# A nanobody on the helical face of a bacterial SCP2 domain

The starting design was a 116-residue nanobody (VHH) that sat with all three CDRs against a helical patch of a bacterial SCP2 domain-containing protein.

Target: MALSFPSLEWVEEFKRQINSSEGYKKAGATWTAGPVALIISAKPEIGLNEDWGIWLDLHQGICRDAKRVSFEEAQKAPFCITGGYARWKQVIKKELGPVKGMMQGKLRLKGDLPTIVRYIKASQELVECTTRIETKFLDE

Starting nanobody: EVQLQASGGGLVQAGGSLRLSCAASRSLDSFIWLGWYRQAPGKQRELVASILEGIITNYPDSVKGRFAISRDNAENTVYLQMNSLKPEDTAVYYCNTIDYDGRQFWGQGTQVTVSS

In silico complex, binder last:
């Protein structure tokens, strides 16, 4: 059964995929820089009536928790990445690399970009994890 | 191991220009990130210019329009052209690279001093 992006079910499956990924476990093994928050900006015309935040408690190759958070809560993470629905859809479809998106202004990063770049393989593995989720997009 | 050798620093009058060079011990195409940082006394090290994937450049507002990062793949060298220099630009400048495995490398610092 396809899971809507975003949804609580999608976030729980994302956590499951991260924690079953040998690629992420290896690439993220040294990550101790704290949680990463992802914000999907509101787009009422497709039914996304408020900003939708995803909190990923990443630590040493493991996602210890994944949950929905408000925009305000997401801003407390040491790394917070914000983008429109279409941009996140591009990331999930592997049409936009998240680091490239941050450099081009297509995604907005609150946090230390060079630290994210040092973990480029981990970011690529997280994207791979999203491709393993059977996803239904709100605008299709 | 990657060796990075930065040079070109010195003393310059306000309004002047300098070009810093950073020679790398392997092909620049092996790096996803090429960067220049600076650190003034008592301040944190700050990014002043970067190239991602050999193409995408970025600058903080404090230097945008005055500094330009570039590279010469044949010489494995990264440059920082610094124009319209201000006393506030006085710092030790460091070059930095990150490869596609996420390994980070730093050059020795080169001192830039801008006199008023």
């Amino acid at each position: 059964m396809a899971l809507s992006f975003p949804s609580l079910e999608w976030v729980e499956e994302f956590k499951r995929q991260i924690n079953s990924s040998e690629g992420y476990k290896k690439a993220g093994a040294t990550w101790t820089a704290g949680p990463v928050a992802l914000i999907i900006s509101a787009k009422p015309e497709i039914g996304l009536n408020e900003d939708w935040g995803i909190w990923l408690d990443l630590h040493q190759g493991i996602c210890r928790d994944a949950k929905r958070v408000s925009f305000e809560e997401a801003q407390k993470a040491p790394f917070c990445i914000t983008g429109g629905y279409a941009r996140w859809k591009q990331v999930i479809k592997k049409e936009l690399g998240p680091v490239k998106g941050m450099m081009q202004g297509k995604l907005r990063l609150k946090g230390d970009l060079p630290t994210i770049v040092r973990y480029i393989k981990a970011s690529q593995e997280l994207v791979e994890c999203t491709t393993r989720i059977e996803t239904k997009f709100l605008d299709e | 191991e990657v060796q990075l050798q930065a040079s070109g620093g010195g003393l310059v009058q306000a309004g002047g220009s300098l070009r810093l060079s950073c020679a790398a011990s392997r092909s620049l195409d092996s790096f996803i990130w090429l960067g220049w940082y600076r650190q003034a006394p008592g301040k944190q090290r700050e990014l002043v210019a970067s190239i991602l994937e050999g193409i995408i450049t970025n600058y903080p507002d404090s230097v945008k329009g005055r500094f330009a990062i570039s590279r010469d793949n044949a010489e494995n060298t990264v440059y920082l052209q610094m124009n319209s220099l201000k006393p506030e630009d006085t710092a030790v400048y460091y070059c930095n690279t990150i490869d596609y495995d996420g390994r980070q490398f730093w050059g020795q610092g080169t001192q830039v001093t801008v006199s008023s």

Numbering runs sequentially along each chain and follows no antibody scheme. All structures and effects described here came from computational prediction, and none was confirmed by experiment.

The patch had a hydrophobic center edged with positive charges. In CDR1, Ile32 rested on target Ile120, and Trp33 covered target Leu113, Pro114 and Val117. In CDR2, Leu52 met target Val99 and Met103, Ile56 lay against target Lys100 and Met103, and Glu53 formed a salt bridge with that lysine. In CDR3, Ile98 touched target Val117 and Arg118, Gln104 also leaned on Arg118, and Asp101 paired with target Lys121.

Each mutant was built from, and compared with, the best design so far, called the incumbent.

## CDR1 over Leu113, Pro114 and Val117

Trp33→Tyr scored below the starting design and was dropped. The indole had spanned target Leu113, Pro114 and Val117, whereas the tyrosine mutant could not be placed reliably on the target. A smaller ring with a polar tip may cover this nonpolar surface less well, but there were no dependable contacts to check that against.

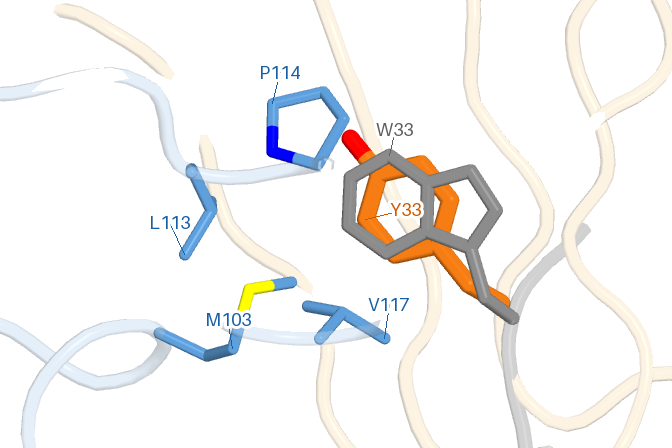
Trp33→Tyr beside target Met103, Leu113, Pro114 and Val117, with the old side chain in gray, the new one in orange and target residues in blue. Here and below, any dashes link polar atoms that lie close in one sampled model; a bond that most other predictions lack is treated as absent in the text.

## CDR2 around Met103

Asn58→Lys was computed to be favorable, and this mutant became the incumbent. Asparagine had only grazed target Met103, while lysine lay against it. Lysine carries its charge at the end of a long hydrocarbon stem, which plausibly made a better partner for methionine than a short polar amide did.

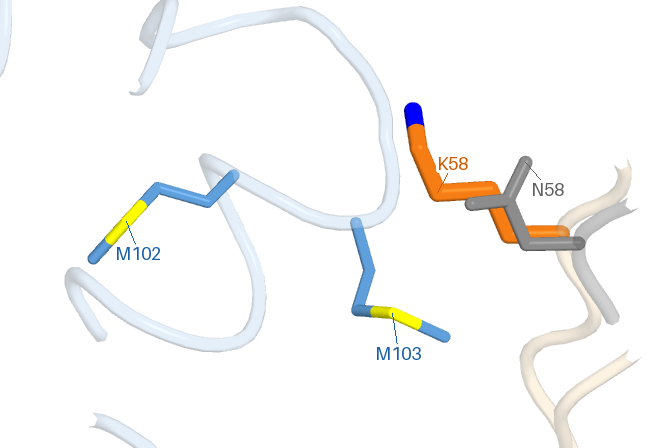
Asn58→Lys with target Met102 and Met103.

Leu52→Phe scored above that incumbent and was carried forward with Lys58. By then the leucine was touching target Val99, Lys100, Met103 and Val117, and phenylalanine kept the same partners. The broader ring probably filled the space among them more completely. The gain came despite the loss of the salt bridge from binder Glu53 to target Lys100.

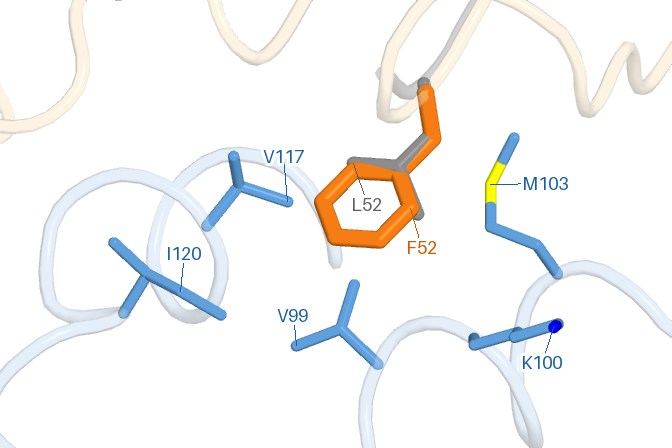
Leu52→Phe among target Val99, Lys100, Met103, Val117 and Ile120.

Lys58→Asn, a reversion with Phe52 now in place, was computed to be unfavorable, so lysine stayed. Here both side chains contacted target Met103, and the reversion even restored the Glu53 salt bridge. The contacts alone did not explain the drop, but lysine had now been preferred to asparagine in both backgrounds.

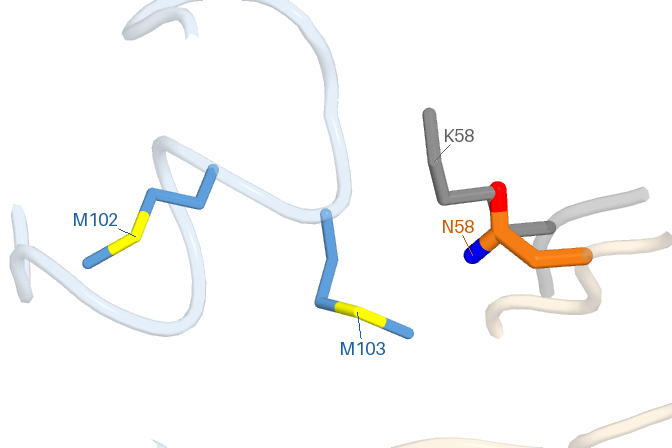
Lys58→Asn next to target Met102 and Met103.

## CDR3 along Arg118

Gly102→Arg scored below the incumbent. Glycine had hardly reached target Arg118. Arginine lay against target Arg118 and Tyr119 and hydrogen-bonded to target Thr30 and the backbones of Ala27 and Arg118. Its own backbone also bonded to Arg118, and binder Phe52 gained target Ile120. All this extra contact did not help, perhaps because the loop relied on the backbone freedom of glycine.

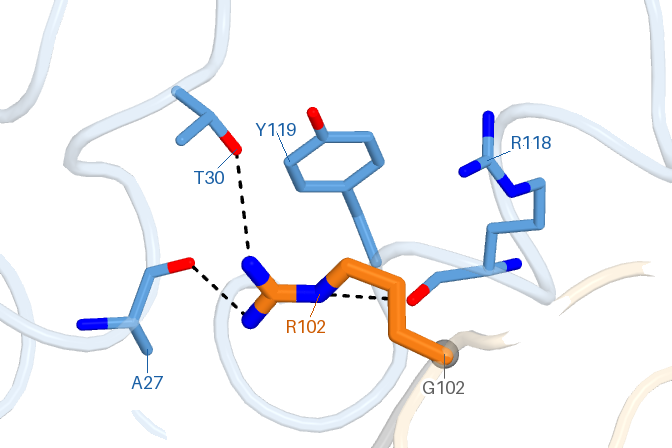
Gly102→Arg with target Ala27, Thr30, Arg118 and Tyr119.

Lys58→His/Ile98→Phe/Gly102→Ser was computed to be strongly unfavorable. His58 kept target Met103, bonded to its backbone and reached Leu113. Phe98 added target Pro114 to Val117 and Arg118, and Ser102 hydrogen-bonded with Arg118. Elsewhere, binder Phe52 traded target Lys100 for Ile120, and binder Gln104 lost Arg118. Those losses may have outweighed the gains, but no single edit could be blamed.

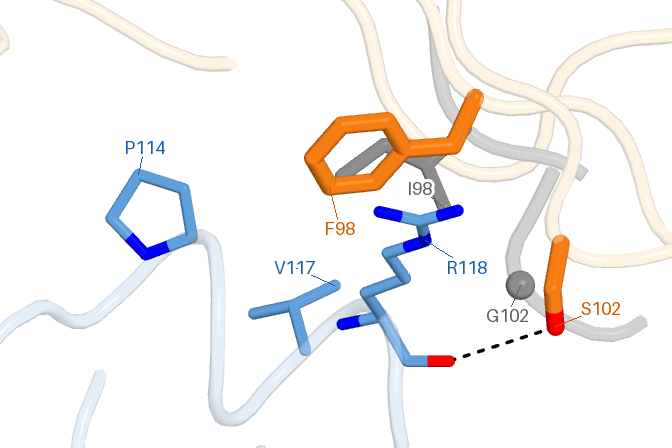
Ile98→Phe and Gly102→Ser against target Pro114, Val117 and Arg118.

## The hydrophobic center around Val117

Trp33→Phe scored below the incumbent. Tryptophan at this stage touched target Met103, Leu113, Pro114 and Val117, and phenylalanine held only Val117. New contacts from binder Ile56 to target Gln104 and from binder Lys58 to target Leu113 did not make up for it. Since phenylalanine has no hydroxyl, the shortcoming it shared with tyrosine was probably the smaller ring.

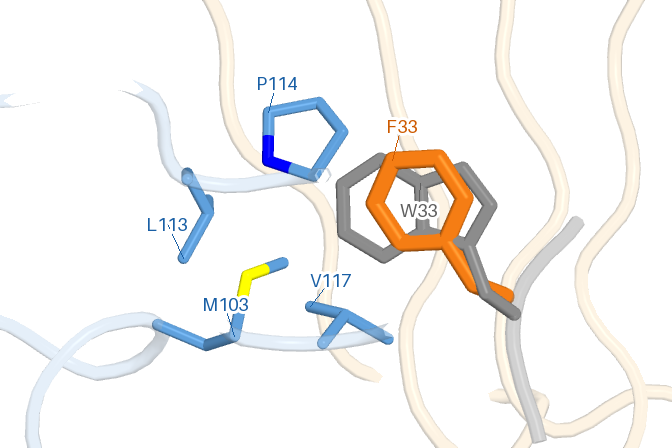
Trp33→Phe with target Met103, Leu113, Pro114 and Val117.

With Phe52→Ile, the mutant scored far below the incumbent. Isoleucine kept target Met103 but gave up Val99, Lys100 and Val117. Its neighbors were disturbed too: binder Ile32 moved from target Ile120 to Met103, Trp33 lost Met103, and Ile56 lost Lys100. Leucine, of the same size, had reached all of the ring's partners, so branching close to the backbone likely made isoleucine a poor shape here.

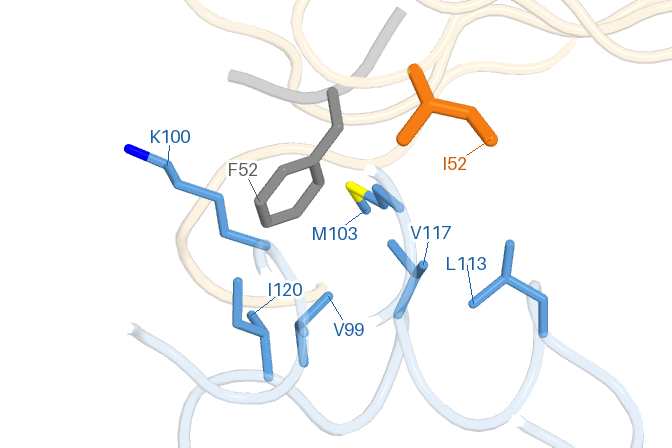
Phe52→Ile among target Val99, Lys100, Met103, Leu113, Val117 and Ile120.

## CDR3 between Arg118 and Lys121

Ile98→Met/Asp101→Ser/Gly102→Arg was computed to be very unfavorable, and no trustworthy placement emerged. The edits replaced the isoleucine lying on target Val117 and Arg118, removed the acid paired with target Lys121, and added a positive charge near those basic residues. Charge mismatch was a reasonable suspect, although the individual effects could not be separated.

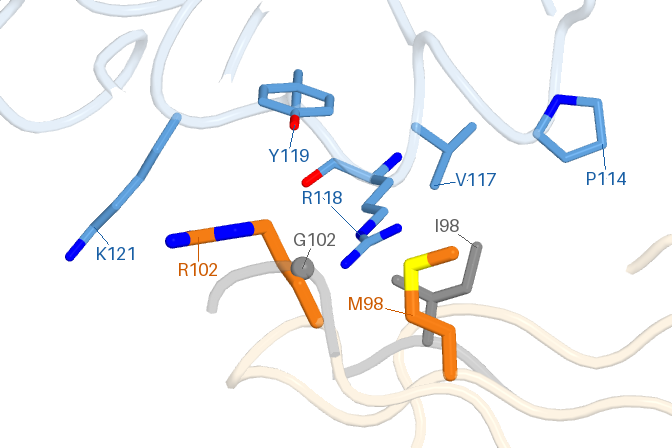
Ile98→Met and Gly102→Arg near target Pro114, Val117, Arg118, Tyr119 and Lys121.

Gly102→Gln also scored below the incumbent. Glutamine settled against target Arg118, which glycine had only brushed, and binder Phe52 again picked up target Ile120. Because glutamine is neutral, charge repulsion could not be the whole problem at this position. A backbone preference for glycine would account for both single mutants.

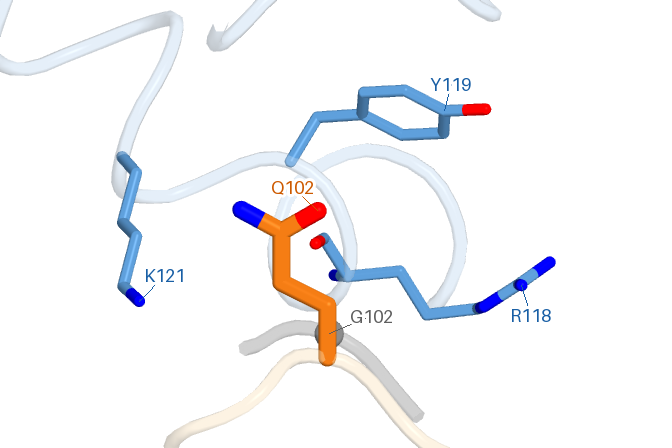
Gly102→Gln with target Arg118, Tyr119 and Lys121.

## CDR2 from Val99 to Gln104

Phe52→Trp was computed to be strongly unfavorable. The indole retained target Val99, Met103 and Val117 and reached Ile120, but it lost Lys100, and binder Ile32 no longer held Ile120. The larger ring appeared to crowd out its neighbor. Alongside leucine and isoleucine, this suggested a site with room for about one phenyl ring.

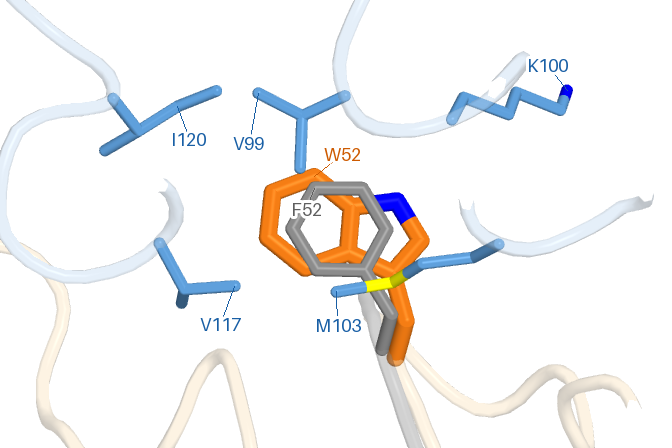
Phe52→Trp among target Val99, Lys100, Met103, Val117 and Ile120.

Ser50→Arg scored well below the incumbent. Like serine, arginine made only glancing contact with target Met103. Meanwhile binder Ile32 came off target Ile120, and Ile56 came off target Lys100 and Met103. A long, charged side chain at the edge of the hydrophobic center probably disturbed the surrounding fit while offering nothing in return.

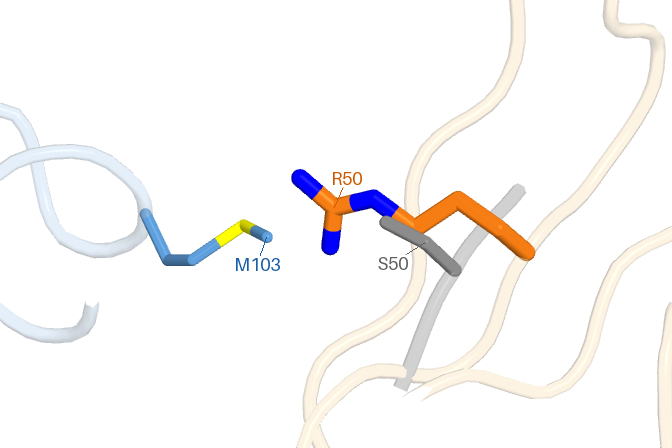
Ser50→Arg beside target Met103.

Asp29→Ser/Ile56→Phe/Tyr100→Gln was computed to be favorable, and all three edits passed into the new incumbent. Phe56 kept isoleucine's contacts with target Lys100 and Met103 and extended to target Gln104, while binder Ile32 gained target Val117. Binder position 29 had no consistent contact before or after, and position 100 stayed at the fringe of target Ile120 and Lys121. An aromatic face suits methionine and the stem of a lysine, so Phe56 offered a plausible explanation, but no mutant tested it alone.

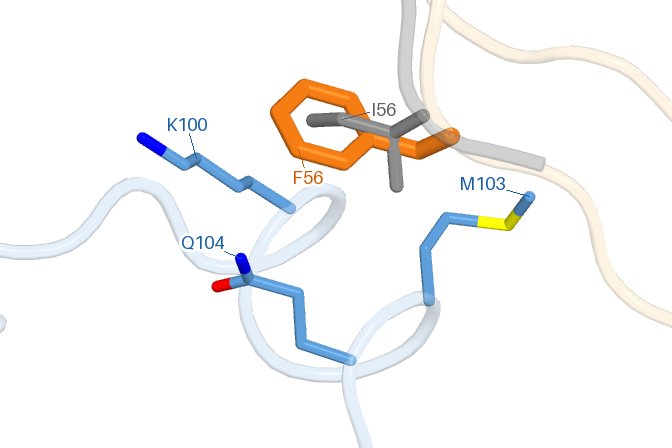
Ile56→Phe against target Lys100, Met103 and Gln104.

## The CDR3 glycine beside Arg118

Gly102→Ile scored far below the new incumbent. Isoleucine made fuller contact with target Arg118 than glycine had, and binder Lys58 gained a hydrogen bond to the backbone of target Met102. However, binder Asp101 lost its salt bridge to target Lys121, Ile98 lost target Pro114, and Ile32 lost target Ile120. A β-branched residue restricts the backbone more than arginine or glutamine does, so the larger penalty fitted the idea that this loop needed glycine's freedom.

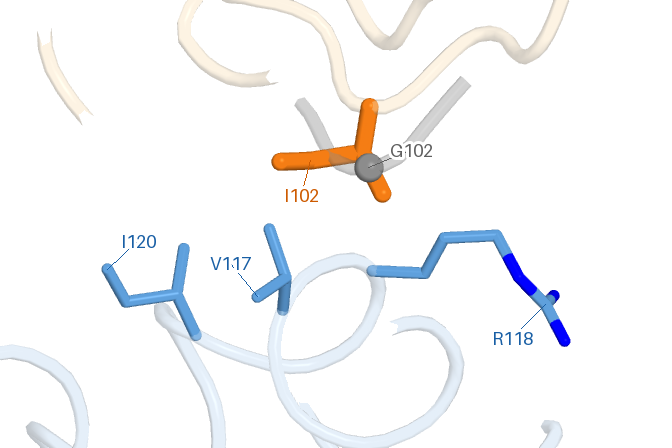
Gly102→Ile with target Val117, Arg118 and Ile120.

## The CDR2 loop across Met103

Phe52→Pro/Phe56→Met/Thr57→His was computed to be heavily unfavorable, and the nanobody shifted on the target. Phe52 had been touching target Val99, Lys100, Met103, Val117 and Ile120, of which proline kept only Met103. Met56 left the ring's former partners for target Met102, Arg108 and Leu109, and position 57 went from skimming target Met103 to skimming Leu113. Binder Asp101 gained packing against target Lys121, but Ile32 lost target Ile120, Trp33 lost Met103, and framework Tyr37 lost Pro114. Removing both rings while stiffening the loop with proline may have unseated CDR2, though the edits could not be judged separately.

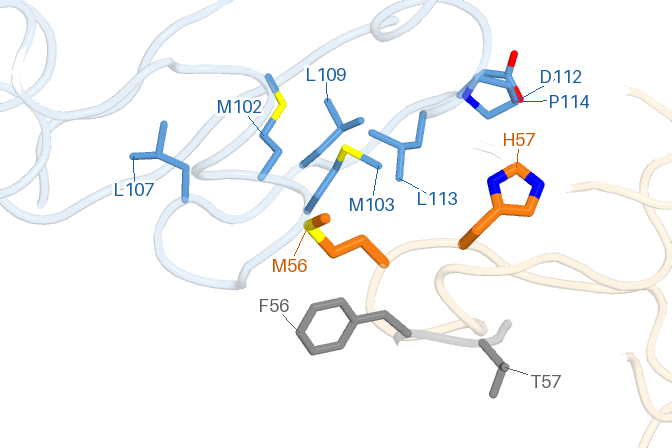
Phe56→Met and Thr57→His, with the old binder overlaid on the new pose, near target Met102, Met103, Leu107, Leu109, Asp112, Leu113 and Pro114.

## What this surface wants

The best design overall carried Asp29→Ser/Leu52→Phe/Ile56→Phe/Asn58→Lys/Tyr100→Gln. It scored far above the start, and its interface was predicted with moderate confidence.

Final nanobody: EVQLQASGGGLVQAGGSLRLSCAASRSLSSFIWLGWYRQAPGKQRELVASIFEGIFTKYPDSVKGRFAISRDNAENTVYLQMNSLKPEDTAVYYCNTIDQDGRQFWGQGTQVTVSS

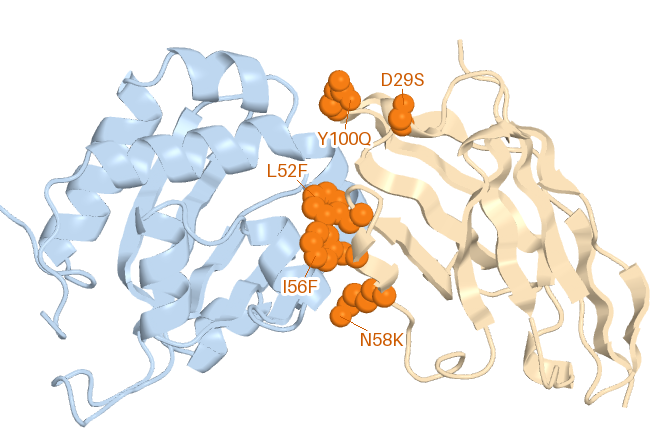
The final complex, with the target in pale blue, the binder in pale orange and the side chains that differ from the start as orange spheres.

The predictions favored well-fitted nonpolar cover over target Met103 and Val117. On the binder, that meant tryptophan at 33, spanning target Met103, Leu113, Pro114 and Val117, and phenylalanine at 52, reaching from target Val99 to Ile120. Lysine's long stem was preferred at 58, and phenylalanine at 56 belonged to a favorable combination. Binder Ile32 on target Ile120, Tyr37 on Pro114, Ile98 on Pro114, Val117 and Arg118, and Gln104 on Arg118 completed the packing. Binder Asp101 kept its salt bridge to target Lys121, whereas the bridge from Glu53 appeared dispensable.

The predictions argued against smaller rings at binder position 33, a β-branched or oversized side chain at 52, and arginine in place of the small serine at 50. They also favored leaving Gly102 alone, since every replacement tried there added contact and still scored below glycine.